# Side-chain swaps in a minibinder against a Myxococcaceae phage protein

The target was a phage protein from Myxococcaceae.

Target sequence: MSLKDRLSKSKHKLIEQVTIDGERINLCRPTNPERLAVLDAAREAGEIGEDNKPLTNEGGLRLIARVVAAVAYDPETGERVFNPTDSADIETVYRAPWLEDVSKPAIAALHPNLEEVRGNS

Starting binder sequence: MKLKLFAVSERGRRLLRELLELAVEEYGEDVDLFAFRLRNGNLMIFVFVGKNDIKEQWDMSPEEVERKIEEIKRRR

A model of the two together, with the target as the first chain:
Amino acid sequence: MSLKDRLSKSKHKLIEQVTIDGERINLCRPTNPERLAVLDAAREAGEIGEDNKPLTNEGGLRLIARVVAAVAYDPETGERVFNPTDSADIETVYRAPWLEDVSKPAIAALHPNLEEVRGNS
Amino acid sequence: MKLKLFAVSERGRRLLRELLELAVEEYGEDVDLFAFRLRNGNLMIFVFVGKNDIKEQWDMSPEEVERKIEEIKRRR
Repeated sequence: MSLKDRLSKSKHKLIEQVTIDGERINLCRPTNPERLAVLDAAREAGEIGEDNKPLTNEGGLRLIARVVAAVAYDPETGERVFNPTDSADIETVYRAPWLEDVSKPAIAALHPNLEEVRGNS
Repeated sequence: MKLKLFAVSERGRRLLRELLELAVEEYGEDVDLFAFRLRNGNLMIFVFVGKNDIKEQWDMSPEEVERKIEEIKRRR
């Protein structure tokens, strides 16, 4: 197996493994197309405006649920746990009592923070 | 520079305005700050430079915002 083949097999970089209600979940960095699909879905759902900023507090919370869906992978199967463009899955994550427990590592998985790049924070 | 906040207390608004002013000093006048309240009371905060260039994103309690502000001031 060539180096090209080995690098091509890995679609998603693992950023952090967390435990949610006793279940281990991998938080992985999405690809650029996946991030764009999340934004498109959020915009179509009315969660964010044309400038990609939330329109309401509820829209912001639903966007965070969509971010969680975009980064959460089952460590056993390697498959995404939730579909970030499926409204039923987003409603499930939005209503989950654990959403705020994972929001911080989820947004860190989605995109590197500039402060993180500058130093140890 | 723009500040857009949802469901944020008066204390939170004052803290985030100060944070925005510090961000303007660092990144320039084309900085926006957007925030909304999570159900656990923390603030989800985004700092943009220009229309869509996210520079900072945080999930912080108001107390953590205060500490972040003090940390930034110490760097000057």

All structures and effects on binding were computed predictions rather than measurements.

## Step 1: F6Y+A7G

F6Y+A7G was predicted to impair binding and was dropped. In the binder's first strand, Phe6 had rested against target Leu55, Thr56 and Asn57. Tyr6 kept these contacts and added a hydrogen bond to the backbone of target Pro54. In the adjoining loop, Gly7 gave up most of Ala7's contact with target Asn57. The lost methyl group or a looser backbone may have outweighed the new bond, but neither swap was tested alone.

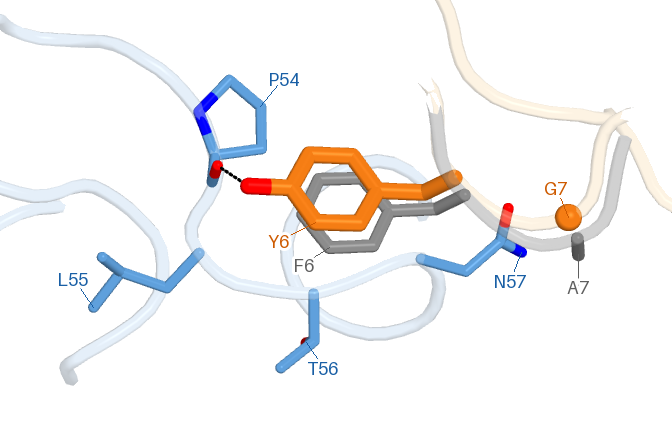
F6Y+A7G beside target Pro54, Leu55, Thr56 and Asn57, with old side chains gray, new ones orange and target residues blue. These views use one predicted model apiece and draw its polar contacts as dashes; a bond that most other predictions lack is treated as absent in the text.

## Step 2: F34M

F34M left predicted affinity essentially unchanged, so the parent sequence was retained. Phe34, in the binder's second strand, had touched target Pro54, and the more flexible methionine also reached Lys53. The binder shifted, gaining contacts with target Ile107 and His111 while losing others, including a salt bridge to Arg118. These changes may have offset one another.

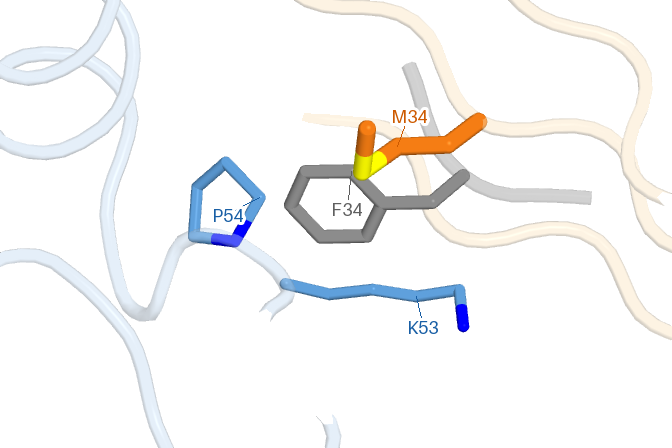
F34M with target Lys53 and Pro54.

## Step 3: F6T+M44Y

Predicted affinity decreased with F6T+M44Y, and neither swap was kept. Binder Thr6 hydrogen-bonded to target Asn57 but no longer covered Leu55 and Thr56. In the third strand, Tyr44 met target Ile64 and Ile107, as methionine had. A backbone hydrogen bond between binder Lys55 and target Leu114 also disappeared. Reduced coverage at position 6, or a hydroxyl near nonpolar residues at 44, could have contributed.

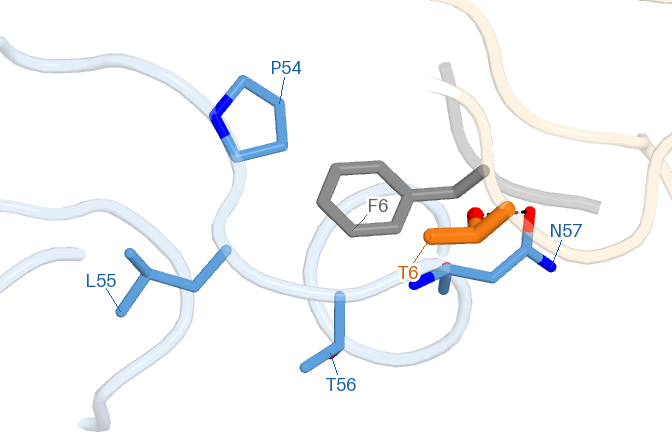
F6T with target Pro54, Leu55, Thr56 and Asn57.

## Step 4: E56D

E56D was predicted to destabilize the complex and was discarded. Glu56, in the binder's fourth strand, had hydrogen-bonded to the backbone of target Glu115 despite their like charges. Aspartate, one methylene shorter, made no lasting contact and may have retained an unhelpful charge without the compensating bond. Binder Asp59 and Glu64 also lost polar contacts with target Lys104.

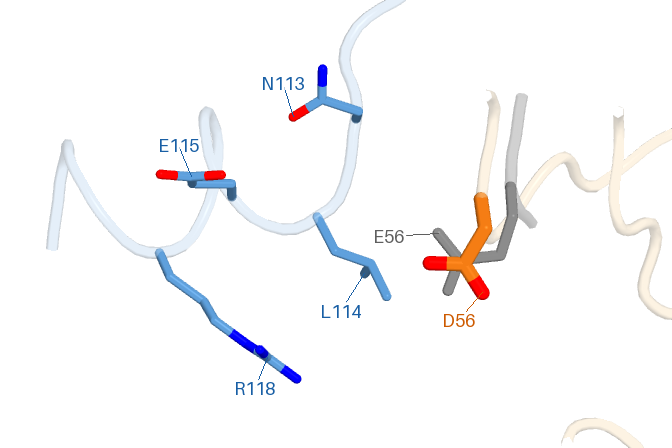
E56D with target Asn113, Leu114, Glu115 and Arg118.

## Step 5: F34L+K51E

F34L+K51E was predicted to impair binding severely, and the parent sequence stood. Binder Phe34 had lain against target Pro54, while the loop residue Lys51 had only grazed target Asp51. The variant could not be placed reliably, leaving its contacts unknown. Repulsion between the new glutamate and target Glu50 and Asp51 was plausible, though a poor fit for leucine could not be excluded.

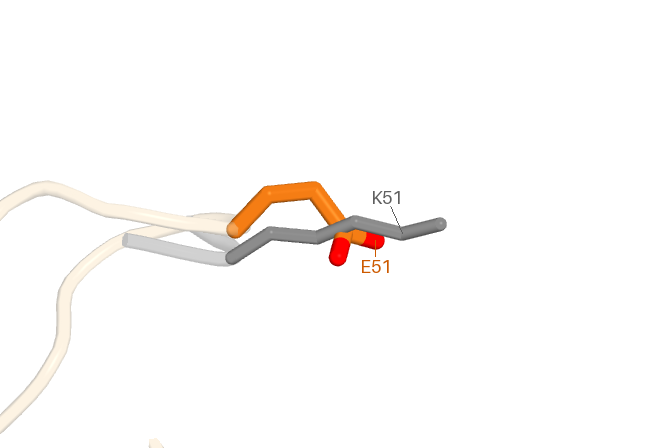
K51E, with the variant overlaid on the parent's pose.

## Step 6: E64D

E64D made little difference to predicted binding and was not adopted. Shortening this binder loop residue removed its salt bridge to target Lys104. Among other rearrangements, binder Gln57 gained a hydrogen bond to that lysine's backbone. The salt bridge therefore seemed dispensable, or at least replaceable.

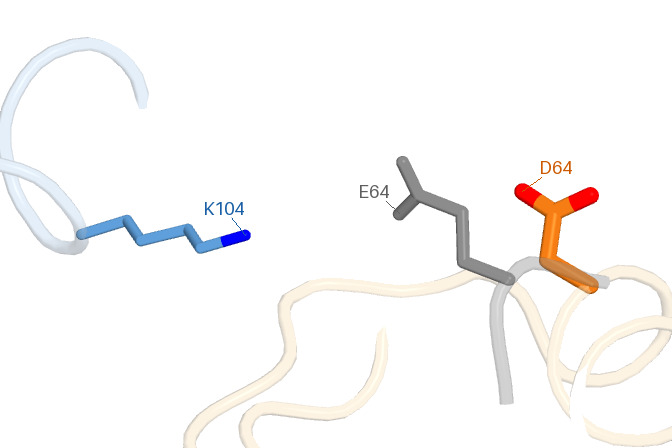
E64D with target Lys104.

## Step 7: F46W

F46W was predicted to stabilize the complex and entered the parent sequence. Phe46, in the binder's third strand, had made no persistent contact with the target. Tryptophan reached target Pro54, Leu63, Ile64 and Ile107, suggesting that its larger ring covered a hydrophobic patch that phenylalanine had left underused. The binder also repositioned, bringing its Asp53 into a hydrogen bond with target Asn113 and its Ile54 against target His111 and Leu114.

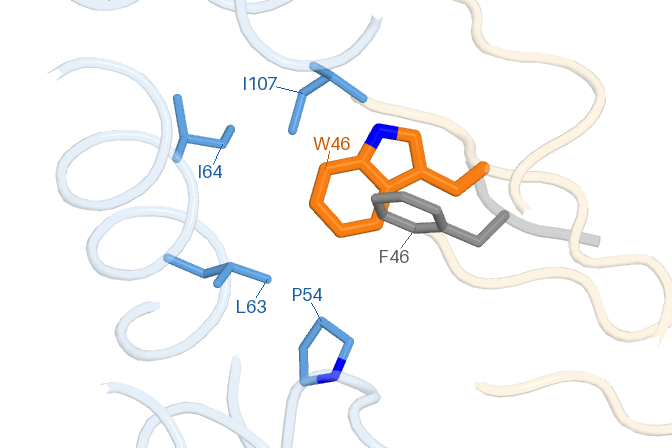
F46W with target Pro54, Leu63, Ile64 and Ile107.

## Step 8: K2R+F34M

Predicted affinity increased with K2R+F34M, and both swaps were carried forward. In the binder's first strand, Lys2 had lacked a stable partner, whereas Arg2 formed a salt bridge with target Asp51, despite lying near the positive Lys53. Binder Met34 touched target Lys53 and Pro54, as Phe34 did in this parent, and binder Lys4 gained a hydrogen bond to the Pro54 backbone. F34M alone had been neutral, but that was before Trp46, so the gain could not be assigned to arginine alone.

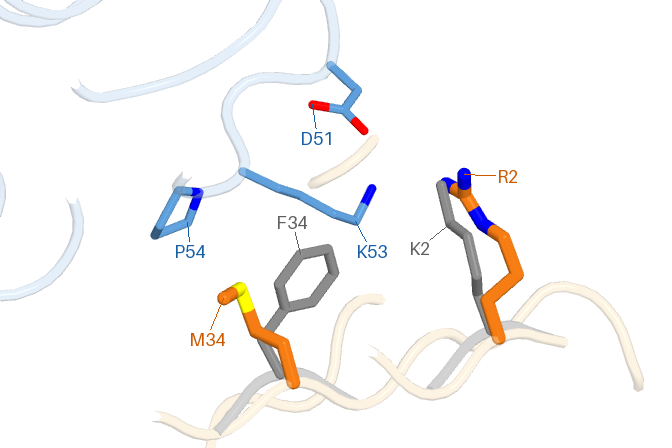
K2R+F34M with target Asp51, Lys53 and Pro54.

## Step 9: N52Q+E56N

N52Q+E56N was predicted to leave binding about the same and was not kept. The binder's loop position 52 only brushed the target with either amide. Asn56 removed a negative charge near target Glu115 and touched Glu116. Binder Glu56 had already lost its hydrogen bond in this parent, which may explain why shortening it was tolerated here, unlike in step 4.

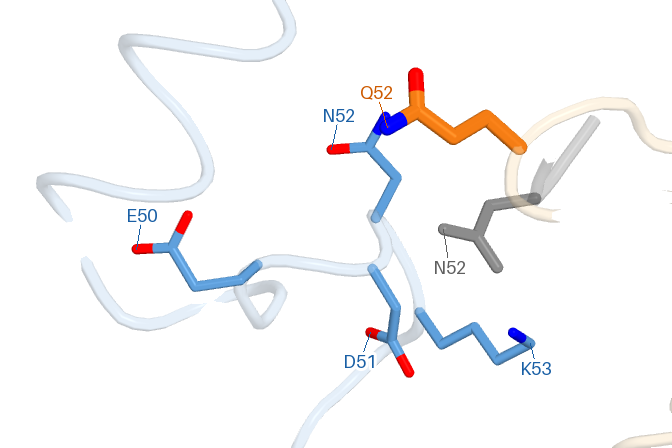
N52Q with target Glu50, Asp51, Asn52 and Lys53.

## Step 10: F36W

Predicted affinity decreased sharply with F36W, which was rejected. Phe36, in the binder's second strand, had nestled against target Asn57, Gly60, Leu61 and Ile64. Tryptophan kept these neighbors and added Pro54, but binder Trp46 lost contact with target Ile64, and binder Asp32 no longer lay against target Lys53. The larger ring may have crowded a site that was already well filled.

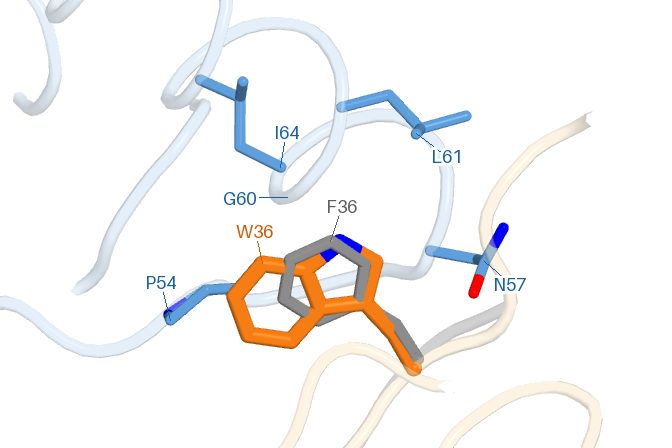
F36W with target Pro54, Asn57, Gly60, Leu61 and Ile64.

## Step 11: R39S+Q57R

R39S+Q57R was predicted to destabilize the complex greatly and was dropped. The binder's loop residue Arg39 had formed a salt bridge with target Glu100 and hydrogen bonds to the backbones of Tyr94 and Ala96. Gln57, in the fourth strand, had bonded to the backbone of target Lys104 and touched Ile107 and Leu114. No dependable arrangement emerged for the variant. Serine was probably too short to replace arginine, while Arg57 may have been crowded or repelled by target Lys104.

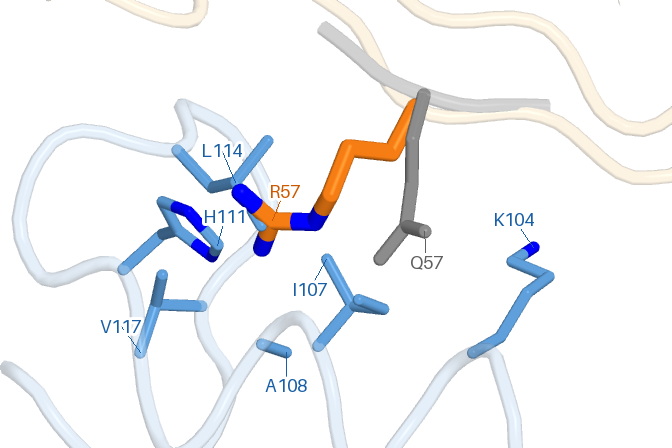
Q57R overlaid on the parent's pose, with target Lys104, Ile107, Ala108, His111, Leu114 and Val117.

## Step 12: L38Q

L38Q was predicted to impair binding severely, so leucine stayed. In the binder's second strand, Leu38 had leaned on target Glu100, with Leu61 and Ile64 nearby. With glutamine, the binder's placement became uncertain. This isolated swap suggested that the site favored a nonpolar side chain even beside a glutamate, whose methylene groups can offer a hydrophobic surface.

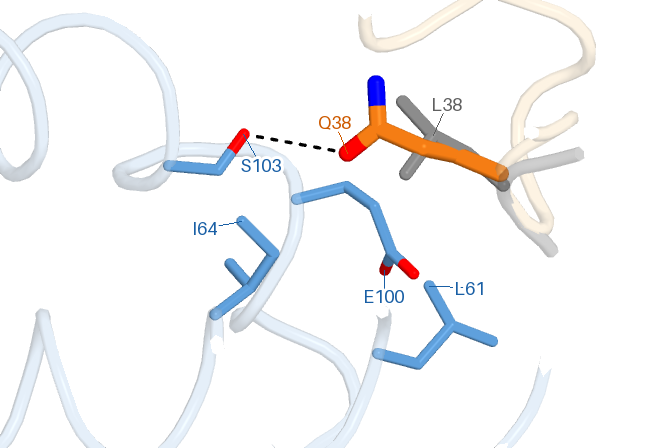
L38Q with target Leu61, Ile64, Glu100 and Ser103.

## Step 13: Y27E+L38P+I54R

Y27E+L38P+I54R brought a large decrease in predicted affinity and was discarded. In the parent, Tyr27 of the first helix had no regular target partner, Leu38 met target Glu100, and the loop residue Ile54 touched target His111 and Leu114. The variant's contacts could not be established. Proline may have distorted the second strand, and arginine put a charge at a nonpolar contact, but the three effects were inseparable.

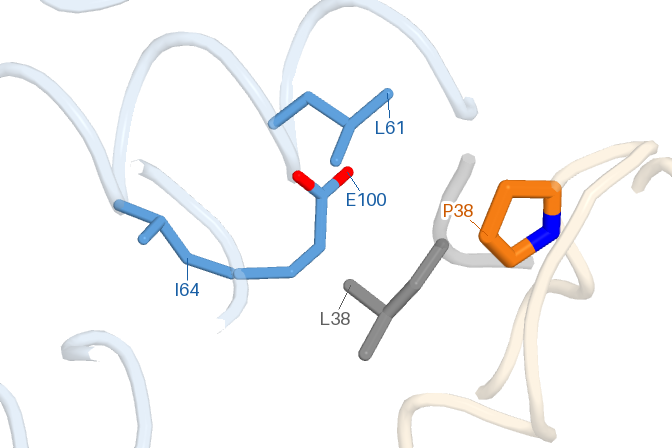
L38P overlaid on the parent's pose, with target Leu61, Ile64 and Glu100.

## Step 14: D32E

Predicted affinity held roughly steady with D32E, and the parent sequence was retained. At this position in the binder's second strand, both acids lay against target Lys53 and formed a salt bridge with it. The lysine's flexibility probably accommodated the extra methylene.

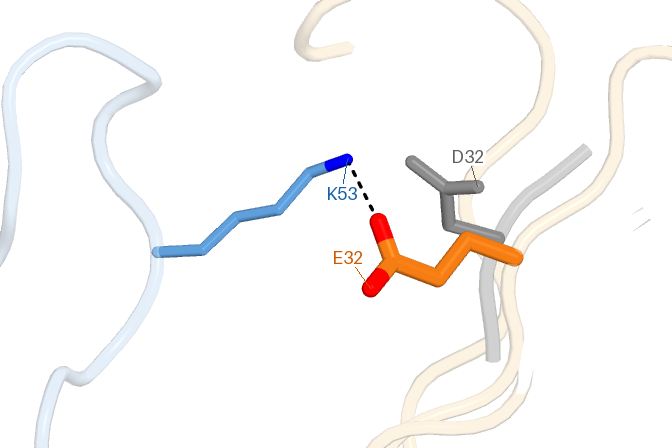
D32E with target Lys53.

## Step 15: F36H+I54T+D59G

F36H+I54T+D59G was predicted to destabilize the complex strongly and was not kept. Binder Phe36 had covered the target helix around Gly60 and Ile64, Ile54 had met target His111 and Leu114, and Asp59 in the fourth strand had touched target Lys104. The modelled complex was too uncertain to reveal new contacts. More polar residues at 36 and 54 may have weakened packing, and glycine may have loosened the strand.

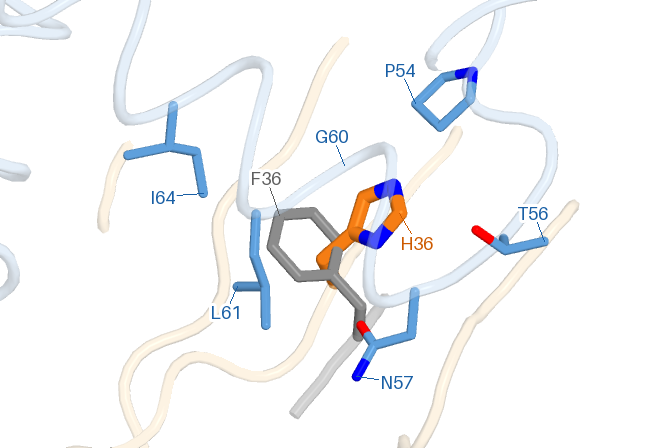
F36H with target Pro54, Thr56, Asn57, Gly60, Leu61 and Ile64.

## Step 16: R39M

With R39M, predicted affinity decreased steeply, and arginine was retained. The variant had no well-defined position on the target. Methionine preserved much of the side chain's length, but could neither pair with target Glu100 nor donate hydrogen bonds to the backbones of Tyr94 and Ala96. This pointed to the importance of binder Arg39's guanidinium group, consistent with step 11.

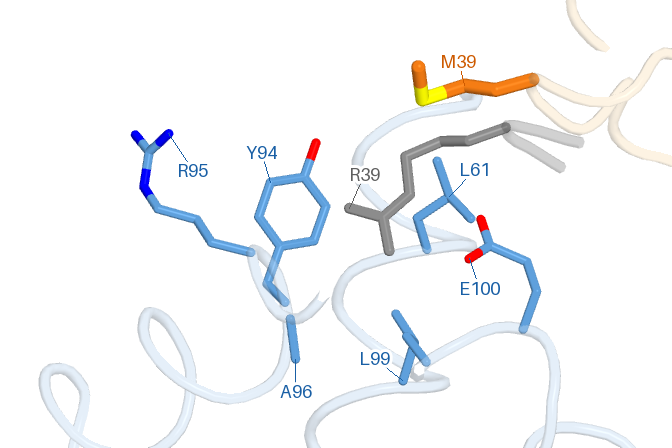
R39M overlaid on the parent's pose, with target Leu61, Tyr94, Arg95, Ala96, Leu99 and Glu100.

## Step 17: R37H+K55H+K68P

R37H+K55H+K68P was predicted to improve binding, and all three swaps were kept. In the binder's second strand, His37 preserved the hydrogen bond from its backbone to target Asn57. In the fourth, His55 maintained backbone pairing with target Glu115 and added contact with Asn113. Position 68, in the second helix, had no lasting target contact as lysine or proline. Binder Arg39 and Asn40 also gained contacts with target Leu99 and Glu100, respectively. No single swap could be credited, and the contacts did not explain any role for proline, which usually disrupts helices.

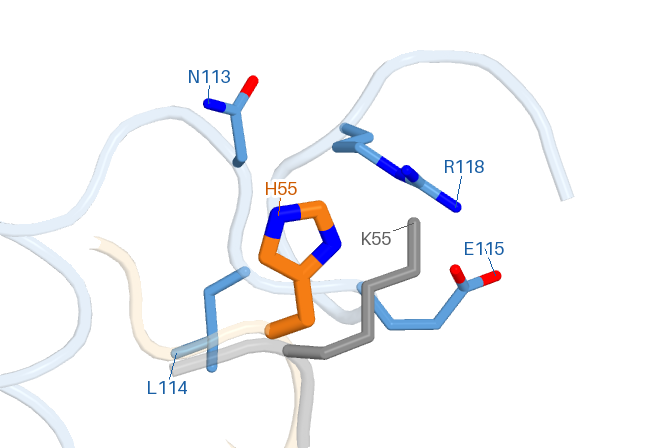
K55H with target Asn113, Leu114, Glu115 and Arg118.

## The resulting design

The best design combined K2R+F34M+R37H+F46W+K55H+K68P. It had a confidently modelled interface and was predicted to bind far better than the starting design.

Final binder sequence: MRLKLFAVSERGRRLLRELLELAVEEYGEDVDLMAFHLRNGNLMIWVFVGKNDIHEQWDMSPEEVERPIEEIKRRR

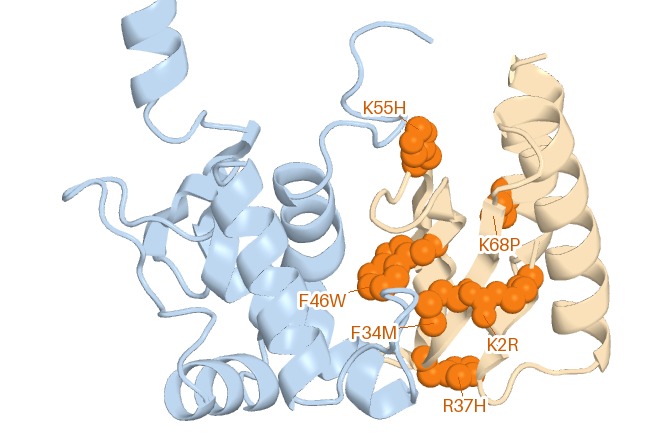
The final complex, with the target pale blue, the binder pale orange and side chains that differ from the start as orange spheres.

## What the predictions favored

The predictions favored a hydrophobic center with carefully sized side chains: binder Trp46 against target Pro54, Leu63, Ile64 and Ile107, Phe36 over target Gly60, and a nonpolar Leu38. Beside it, binder position 39 appeared to need arginine to engage target Glu100 and the nearby backbone.

At the edges, the favored binder had Arg2 facing target Asp51, Phe6 along target Leu55 to Asn57, and Ile54 against target His111 and Leu114. Position 32 accepted either acid opposite target Lys53, and position 34 either phenylalanine or methionine. Binder positions 37 and 55 bonded through their backbones and accommodated histidine.

The clearest changes to avoid were enlarging Phe36, making Leu38 polar and removing Arg39's guanidinium group. Aspartate at 56 was also disfavored in the starting design. Extra bulk improved predicted binding where it reached unused hydrophobic surface, but impaired it where phenylalanine already seemed to fit.